Our starting design is a 94-residue minibinder, and its target is a Nitrosopumilus output domain-containing protein from Nitrososphaerota.

Here is the target: MNITESEAPYEVTAKTCGSKENGRKVIYSFVESFHNLSKDKNDIIISEIHACDRLKKYAIDDLDREVIESEITDLKMALDLLT

And here is the starting binder: NKHKASEDEEAKLFNKIKILLRKIRSLLVKLIEAAKKGNKKEFRKVKKRIKKLIKELKNAAKELKKLSPEFKIIGPFLERFLDIIERLINFIRQ

Predicted structure:
Amino acid sequence: MNITESEAPYEVTAKTCGSKENGRKVIYSFVESFHNLSKDKNDIIISEIHACDRLKKYAIDDLDREVIESEITDLKMALDLLT
Amino acid sequence: NKHKASEDEEAKLFNKIKILLRKIRSLLVKLIEAAKKGNKKEFRKVKKRIKKLIKELKNAAKELKKLSPEFKIIGPFLERFLDIIERLINFIRQ
Repeated sequence: MNITESEAPYEVTAKTCGSKENGRKVIYSFVESFHNLSKDKNDIIISEIHACDRLKKYAIDDLDREVIESEITDLKMALDLLT
Repeated sequence: NKHKASEDEEAKLFNKIKILLRKIRSLLVKLIEAAKKGNKKEFRKVKKRIKKLIKELKNAAKELKKLSPEFKIIGPFLERFLDIIERLINFIRQ
């Protein structure tokens, strides 16, 4: 089951997409006026982690919860490797 | 014994991956500096170099999976990490 968080004033939002048969993943979207020119690479990854943390609150099946938690783990490890 | 040549190739691929990851880290700093300065030519040049290194890393990871059963766990993580990096550089605007 694909989910998305409720509308909020956040620059980055996350949702799950895909199917049980084809595999699920997390994808991101951002506000059109969002500019990354003044942001550190760390800030972008941190915002994605926070979006996944918010999205996890809406997960009702284990497949979505697992893919979201896996994404958070991957993002945290990527942040460590980049800093 | 029959894996000795494979172990030498594994070590070479691990070293290549490590070197390429360090290059990507350095180029990410340059990409952000070019974006802050508004240097569109340098930004595109650095972004292309990062994408090239991502492809090289993905190829190295695929080769390492063939040679090392233990790398079957680590390889998919490296590929996901590189997808995160590619998303990051596409997210940064000039």

Every structure and effect we discuss is computed from a prediction of the interface, and none is measured.

The binder rests on the target through its first and third helices. On helix 3, Phe77, Phe81, Ile84 and Ile85 cover a hydrophobic strip formed by target Leu75, Met77, Ala78, Leu81 and Leu82. Binder Leu88 and Phe91 meet target Ile44, while binder Arg80 and Arg87 pair with acidic side chains. From helix 1, Arg25 reaches target Leu81 and Leu82, and binder Leu28 and Ile32 lean against target Lys41.

Each variant makes substitutions in the best binder so far, the incumbent, and is compared with it.

## Variant 1: positions 77, 91 and 93

Carrying Phe77→Glu/Phe91→Tyr/Arg93→Lys, the binder is predicted to bind less well than the incumbent. Binder Phe77 originally touches target Met77, and binder Phe91 meets target Phe30, Phe34 and Ile44, while position 93 has no steady partner. The variant cannot be placed reliably. Adding polarity at two hydrophobic contacts may be the cost, but we cannot separate the substitutions.

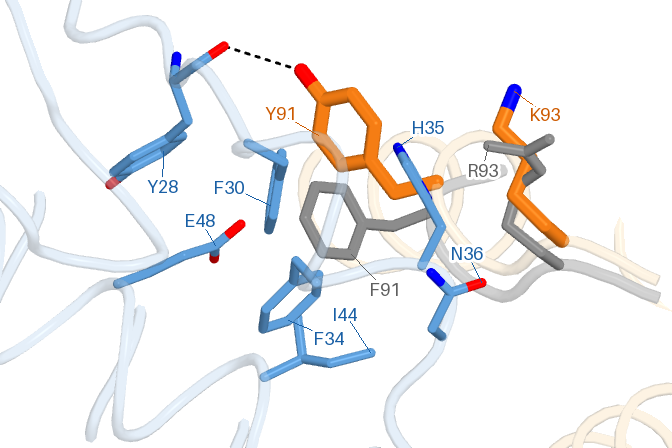
Phe91→Tyr/Arg93→Lys, with old side chains gray, new ones orange, and target residues including Phe30, Phe34 and Ile44 blue. These views use one predicted model apiece and draw its polar contacts as dashes; only those that persist from model to model count as bonds in the text.

## Variant 2: positions 25, 56 and 93

If we apply Arg25→Ala/Glu56→Lys/Arg93→Ala, binding is expected to stay about flat. Binder Ala25 still touches target Leu82 but lacks the arginine's hydrogen bond to the backbone of target Leu81. The other two positions have no lasting contacts before or after, and binder Gln94 picks up target His35. That hydrogen bond looks dispensable, but we keep the starting design.

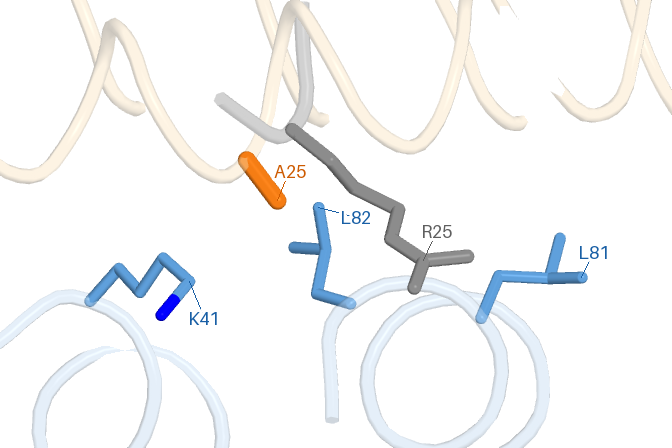
Arg25→Ala beside target Lys41, Leu81 and Leu82.

## Variant 3: position 87

Arg87→Glu is a predicted loss for binding. The arginine lies against target Tyr28 and forms salt bridges with target Glu48 and Glu71. With glutamate, no dependable arrangement emerges. A negative charge facing two carboxylates probably turns attraction into repulsion, and the arginine stays.

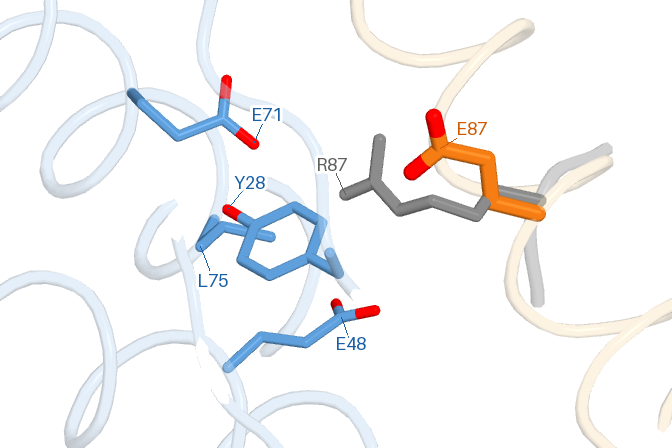
Arg87→Glu, laid onto the incumbent's pose, with target Tyr28, Glu48 and Glu71.

## Variant 4: positions 25 and 81

Our comment on Arg25→Asp/Phe81→Leu is that it seems to hurt predicted binding. In the incumbent, binder Arg25 meets target Leu81 and Leu82, and binder Phe81 covers target Ala78 and Leu81. The variant's placement is uncertain. Either an acid beside this hydrophobic strip or the loss of the broad ring could be responsible.

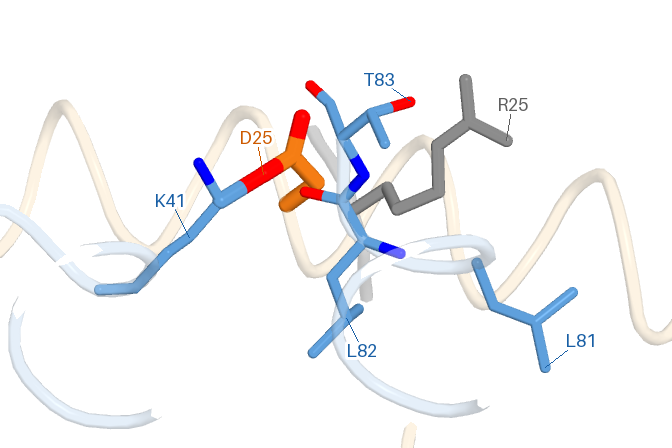
Arg25→Asp near target Leu81, Leu82 and Thr83.

## Variant 5: positions 29 and 94

Bearing Val29→Asp/Gln94→Asn, the binder is modelled to bind the target more strongly. Where valine has no regular partner, binder Asp29 forms a salt bridge with target Lys41. Position 94 makes no steady contact either way. The new charge pair is the likelier explanation, though it is not tested alone, and both substitutions go forward.

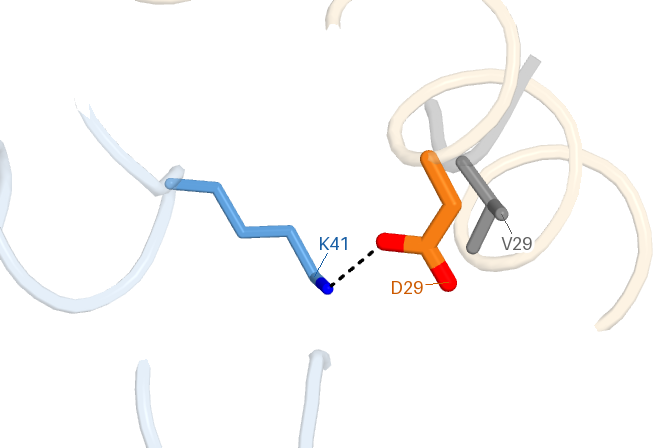
Val29→Asp with target Lys41.

## Variant 6: positions 81 and 87

With Phe81→Ile/Arg87→Tyr, predicted binding is severely impaired relative to our new incumbent. We give up a ring that spans target Ala78, Leu81 and Leu82, along with the charge that pairs with target Glu48 and Glu71. There is no trustworthy pose to inspect, but we may be weakening hydrophobic packing and charge pairing at once.

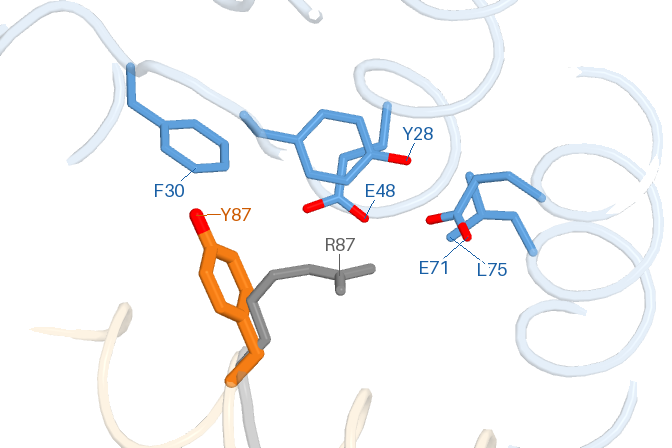
Arg87→Tyr among target Tyr28, Phe30, Glu48 and Glu71.

## Variant 7: positions 25 and 28

If we introduce Arg25→Asn/Leu28→Ala, computed binding goes down. Binder Asn25 keeps touching target Leu82 and hydrogen-bonds to that residue's backbone instead of its neighbour's. Binder Leu28 rests on target Lys41 and Leu82, whereas alanine only grazes the lysine. Since position 25 has already tolerated a change, the missing leucine is the more plausible cause. Neither substitution is kept.

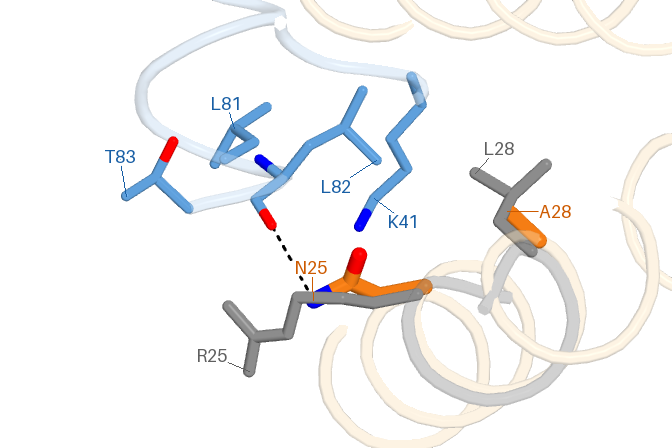
Arg25→Asn/Leu28→Ala with target Lys41, Leu81 and Leu82.

## Variant 8: position 32

Ile32→Thr is a gain for predicted binding. Isoleucine touches target Asp40 and Lys41, and threonine keeps only the aspartate. Elsewhere, binder Ile92 now meets target Ile44. A smaller, polar side chain may suit the edge of this charged loop and let the binder settle differently. Threonine joins the incumbent.

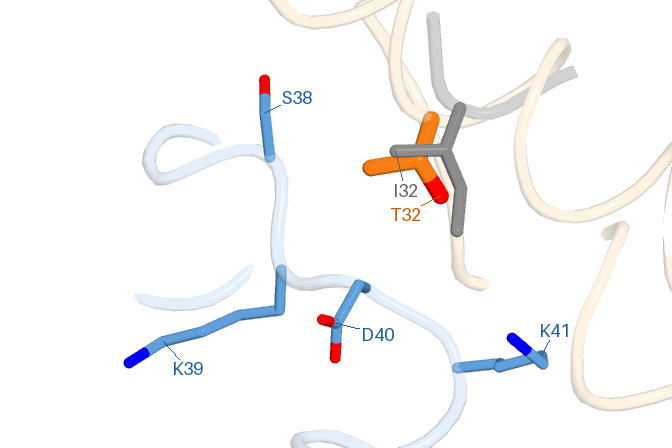
Ile32→Thr beside target Ser38, Lys39, Asp40 and Lys41.

## Variant 9: positions 36 and 53

Lys36→Arg/Leu53→Asn seems to help modelled binding. Binder Lys36 hardly reaches target Ser38, but arginine hydrogen-bonds to its backbone, perhaps helped by its longer reach and additional donors. Position 53 has no steady contact in either form. Meanwhile, the backbone of binder Arg93 bonds to the same serine, and binder Arg87 settles against target Glu48. We carry both substitutions forward and credit them jointly.

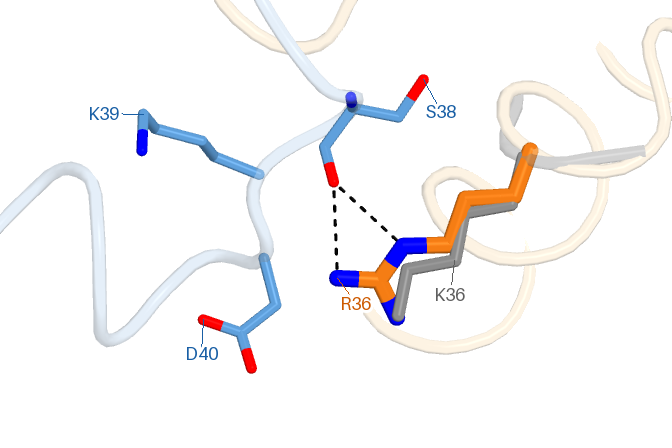
Lys36→Arg with target Ser38, Lys39 and Asp40.

## Variant 10: position 84

Bearing Ile84→Val, the binder is expected to hold the target less strongly. Both side chains touch target Leu75 and Ala78, but valine exchanges target Asp74 for Ile45, and binder Arg87 loses its packing against target Glu48. Isoleucine's extra carbon probably fills this space better, so even a conservative substitution has a cost. The incumbent stands.

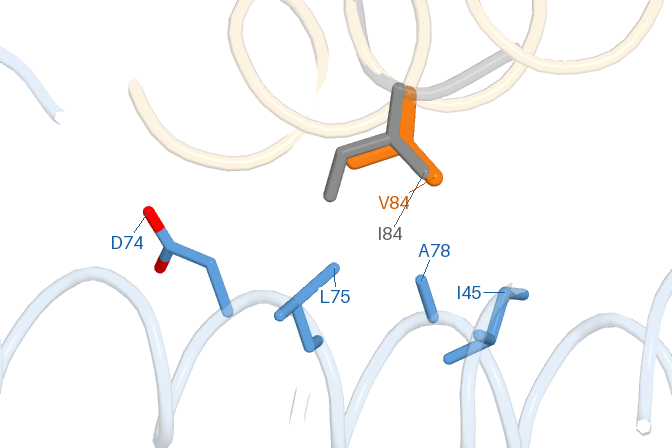
Ile84→Val among target Ile45, Asp74, Leu75 and Ala78.

## Variant 11: positions 25 and 87

Carrying Arg25→Lys/Arg87→Tyr, the binder falls far below the incumbent in predicted binding. Binder Lys25 touches target Leu82 and Thr83, with the backbone hydrogen bond moving from target Leu81 to Thr83. Binder Tyr87 still meets target Tyr28, but the salt bridges to target Glu48 and Glu71 vanish. Together with variants 3 and 6, this suggests that position 87 needs its positive charge.

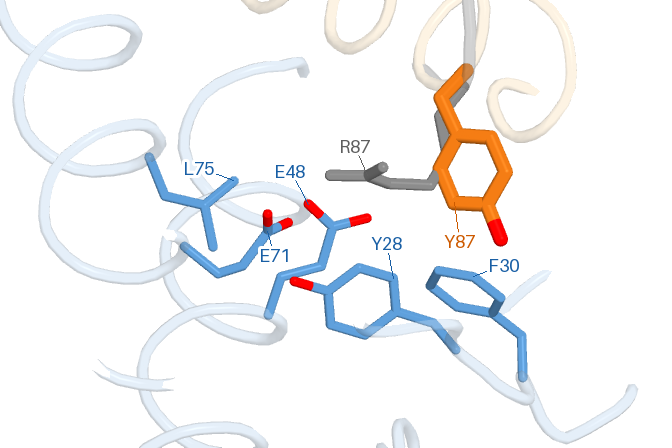
Arg87→Tyr with target Tyr28, Glu48, Glu71 and Leu75.

## Variant 12: position 91

If we apply Phe91→Val, binding is predicted to go up. In the incumbent, the ring contacts target Tyr28, Phe30 and Ile44. Valine leaves the tyrosine, keeps the other two and adds target Phe34 and His35, with a backbone hydrogen bond to the histidine. The smaller side chain may let the helix end draw closer. Binder Arg87 loses its packing against target Glu48, and binder Arg93 its bond to target Ser38, yet this becomes the incumbent.

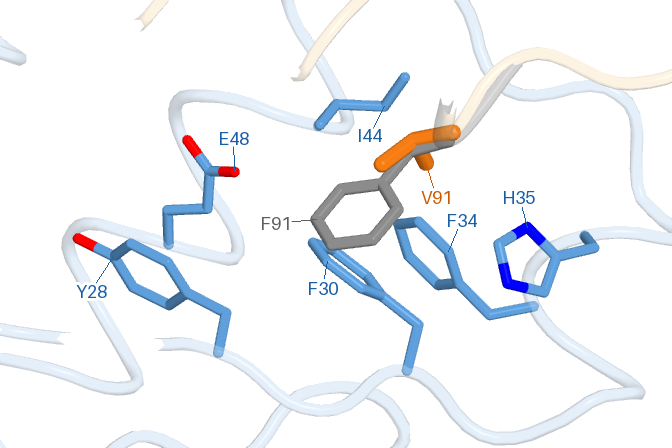
Phe91→Val among target Phe30, Phe34, His35 and Ile44.

## Variant 13: positions 29 and 32

Asp29→Trp/Thr32→Asn is a computed loss for binding. Tryptophan lies against target Lys41 but cannot form the aspartate's salt bridge. Asparagine retains target Asp40 and adds a hydrogen bond to the lysine's backbone, while binder Arg36 loses its bond to target Ser38. The new contacts apparently fail to repay the lost ones, so we keep neither substitution.

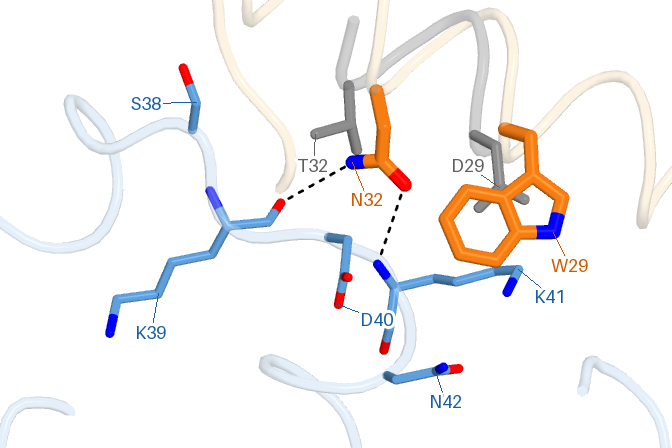
Asp29→Trp/Thr32→Asn near target Ser38, Asp40 and Lys41.

## Variant 14: positions 25, 85 and 88

Arg25→Tyr/Ile85→Lys/Leu88→Met appears to hurt predicted binding badly. Beforehand, binder Arg25 and Ile85 both touch target Leu82, and binder Leu88 nestles among target Lys41, Ile44 and Ile45. Afterwards, the complex is too uncertain to read. Burying a lysine beside a leucine could be costly, although any of the three substitutions may contribute.

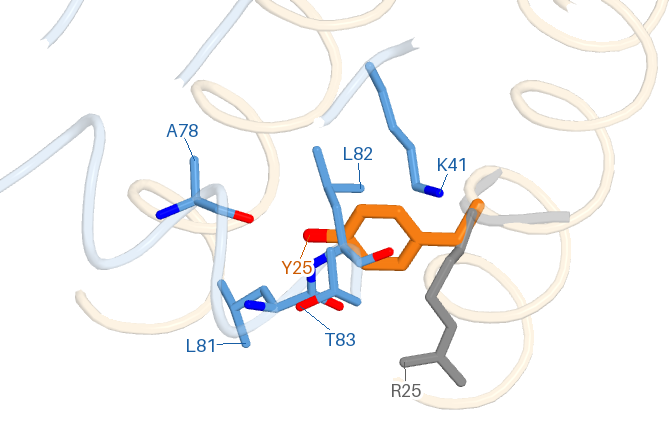
Arg25→Tyr, laid onto the incumbent's pose, with target Leu81, Leu82 and Thr83.

## Variant 15: positions 14 and 93

Bearing Phe14→Leu/Arg93→Ala, the binder has about the same predicted binding strength. Position 14 has no stable target contact with either residue. Alanine removes binder Arg93's salt bridge with target Glu32 and its contact with target His35, which binder Asn94 now touches. These loop contacts seem minor or replaceable, and the incumbent remains.

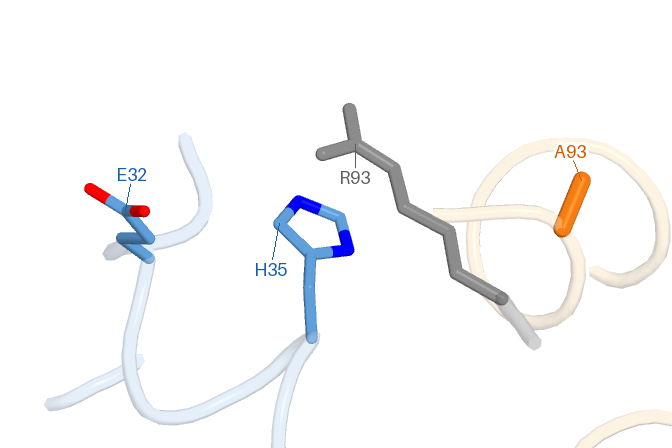
Arg93→Ala with target Glu32 and His35.

## Variant 16: positions 25, 80 and 85

Carrying Arg25→Ala/Arg80→Lys/Ile85→Val, the binder improves on the incumbent in modelled binding. Binder Ala25 keeps only its contact with target Leu82, and binder Val85 lets go of that leucine. Binder Lys80 still touches target Asp74, but the salt bridge shifts from there to target Glu71. Binder Thr32 gains a hydrogen bond to the backbone of target Lys39, while binder Ile84 loses target Asp74. These mixed changes do not clearly explain the gain, and all three substitutions are kept.

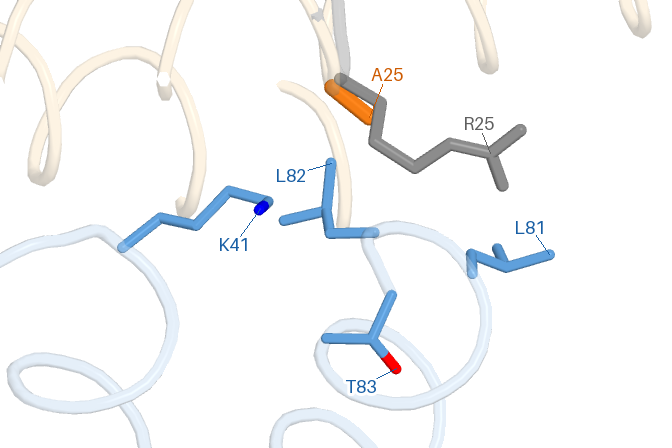
Arg25→Ala beside target Lys41, Leu81, Leu82 and Thr83.

## The resulting design and what the target wants

Variant 16 is our best design overall, predicted to bind far better than the start and with a confidently modelled interface. It carries Arg25→Ala/Val29→Asp/Ile32→Thr/Lys36→Arg/Leu53→Asn/Arg80→Lys/Ile85→Val/Phe91→Val/Gln94→Asn.

Here is its sequence: NKHKASEDEEAKLFNKIKILLRKIASLLDKLTEAARKGNKKEFRKVKKRIKKNIKELKNAAKELKKLSPEFKIIGPFLEKFLDIVERLINVIRN

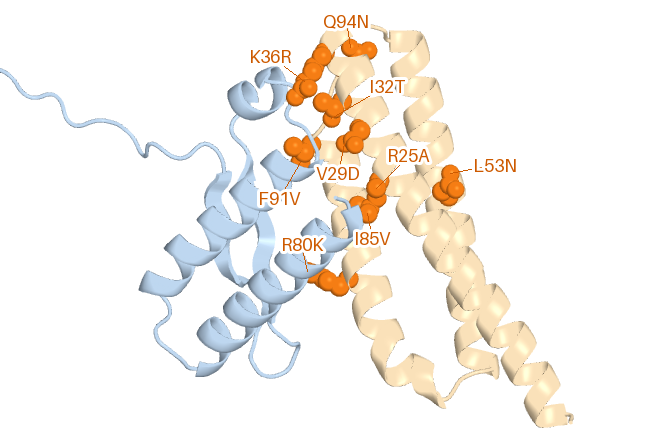
The whole final complex, with the target pale blue, the binder pale orange and side chains that differ from the start as orange spheres.

So what does this target want? On binder helix 3, the predictions favor a hydrophobic face with positive charges beside it, above all Arg87 facing target Glu48 and Glu71. Size matters position by position: isoleucine is preferred to valine at 84, and valine to phenylalanine at 91. Binder Phe77, Phe81 and Leu88 complete the face, though they are only ever changed alongside other residues.

On binder helix 1, the predictions favor keeping Leu28 and following it with polar side chains: an acid at 29 for target Lys41, then threonine at 32 and arginine at 36 for the backbone of the target's Ser38 to Asp40 loop. Of these, only the threonine is tested alone. Binder positions 25 and 93 both tolerate alanine.

The predictions argue against taking the positive charge from binder position 87 or shortening Ile84. More tentatively, they warn against trimming Leu28, giving up the acid at 29, or placing charges at 77 and 85, where the binder faces the target's hydrophobic strip.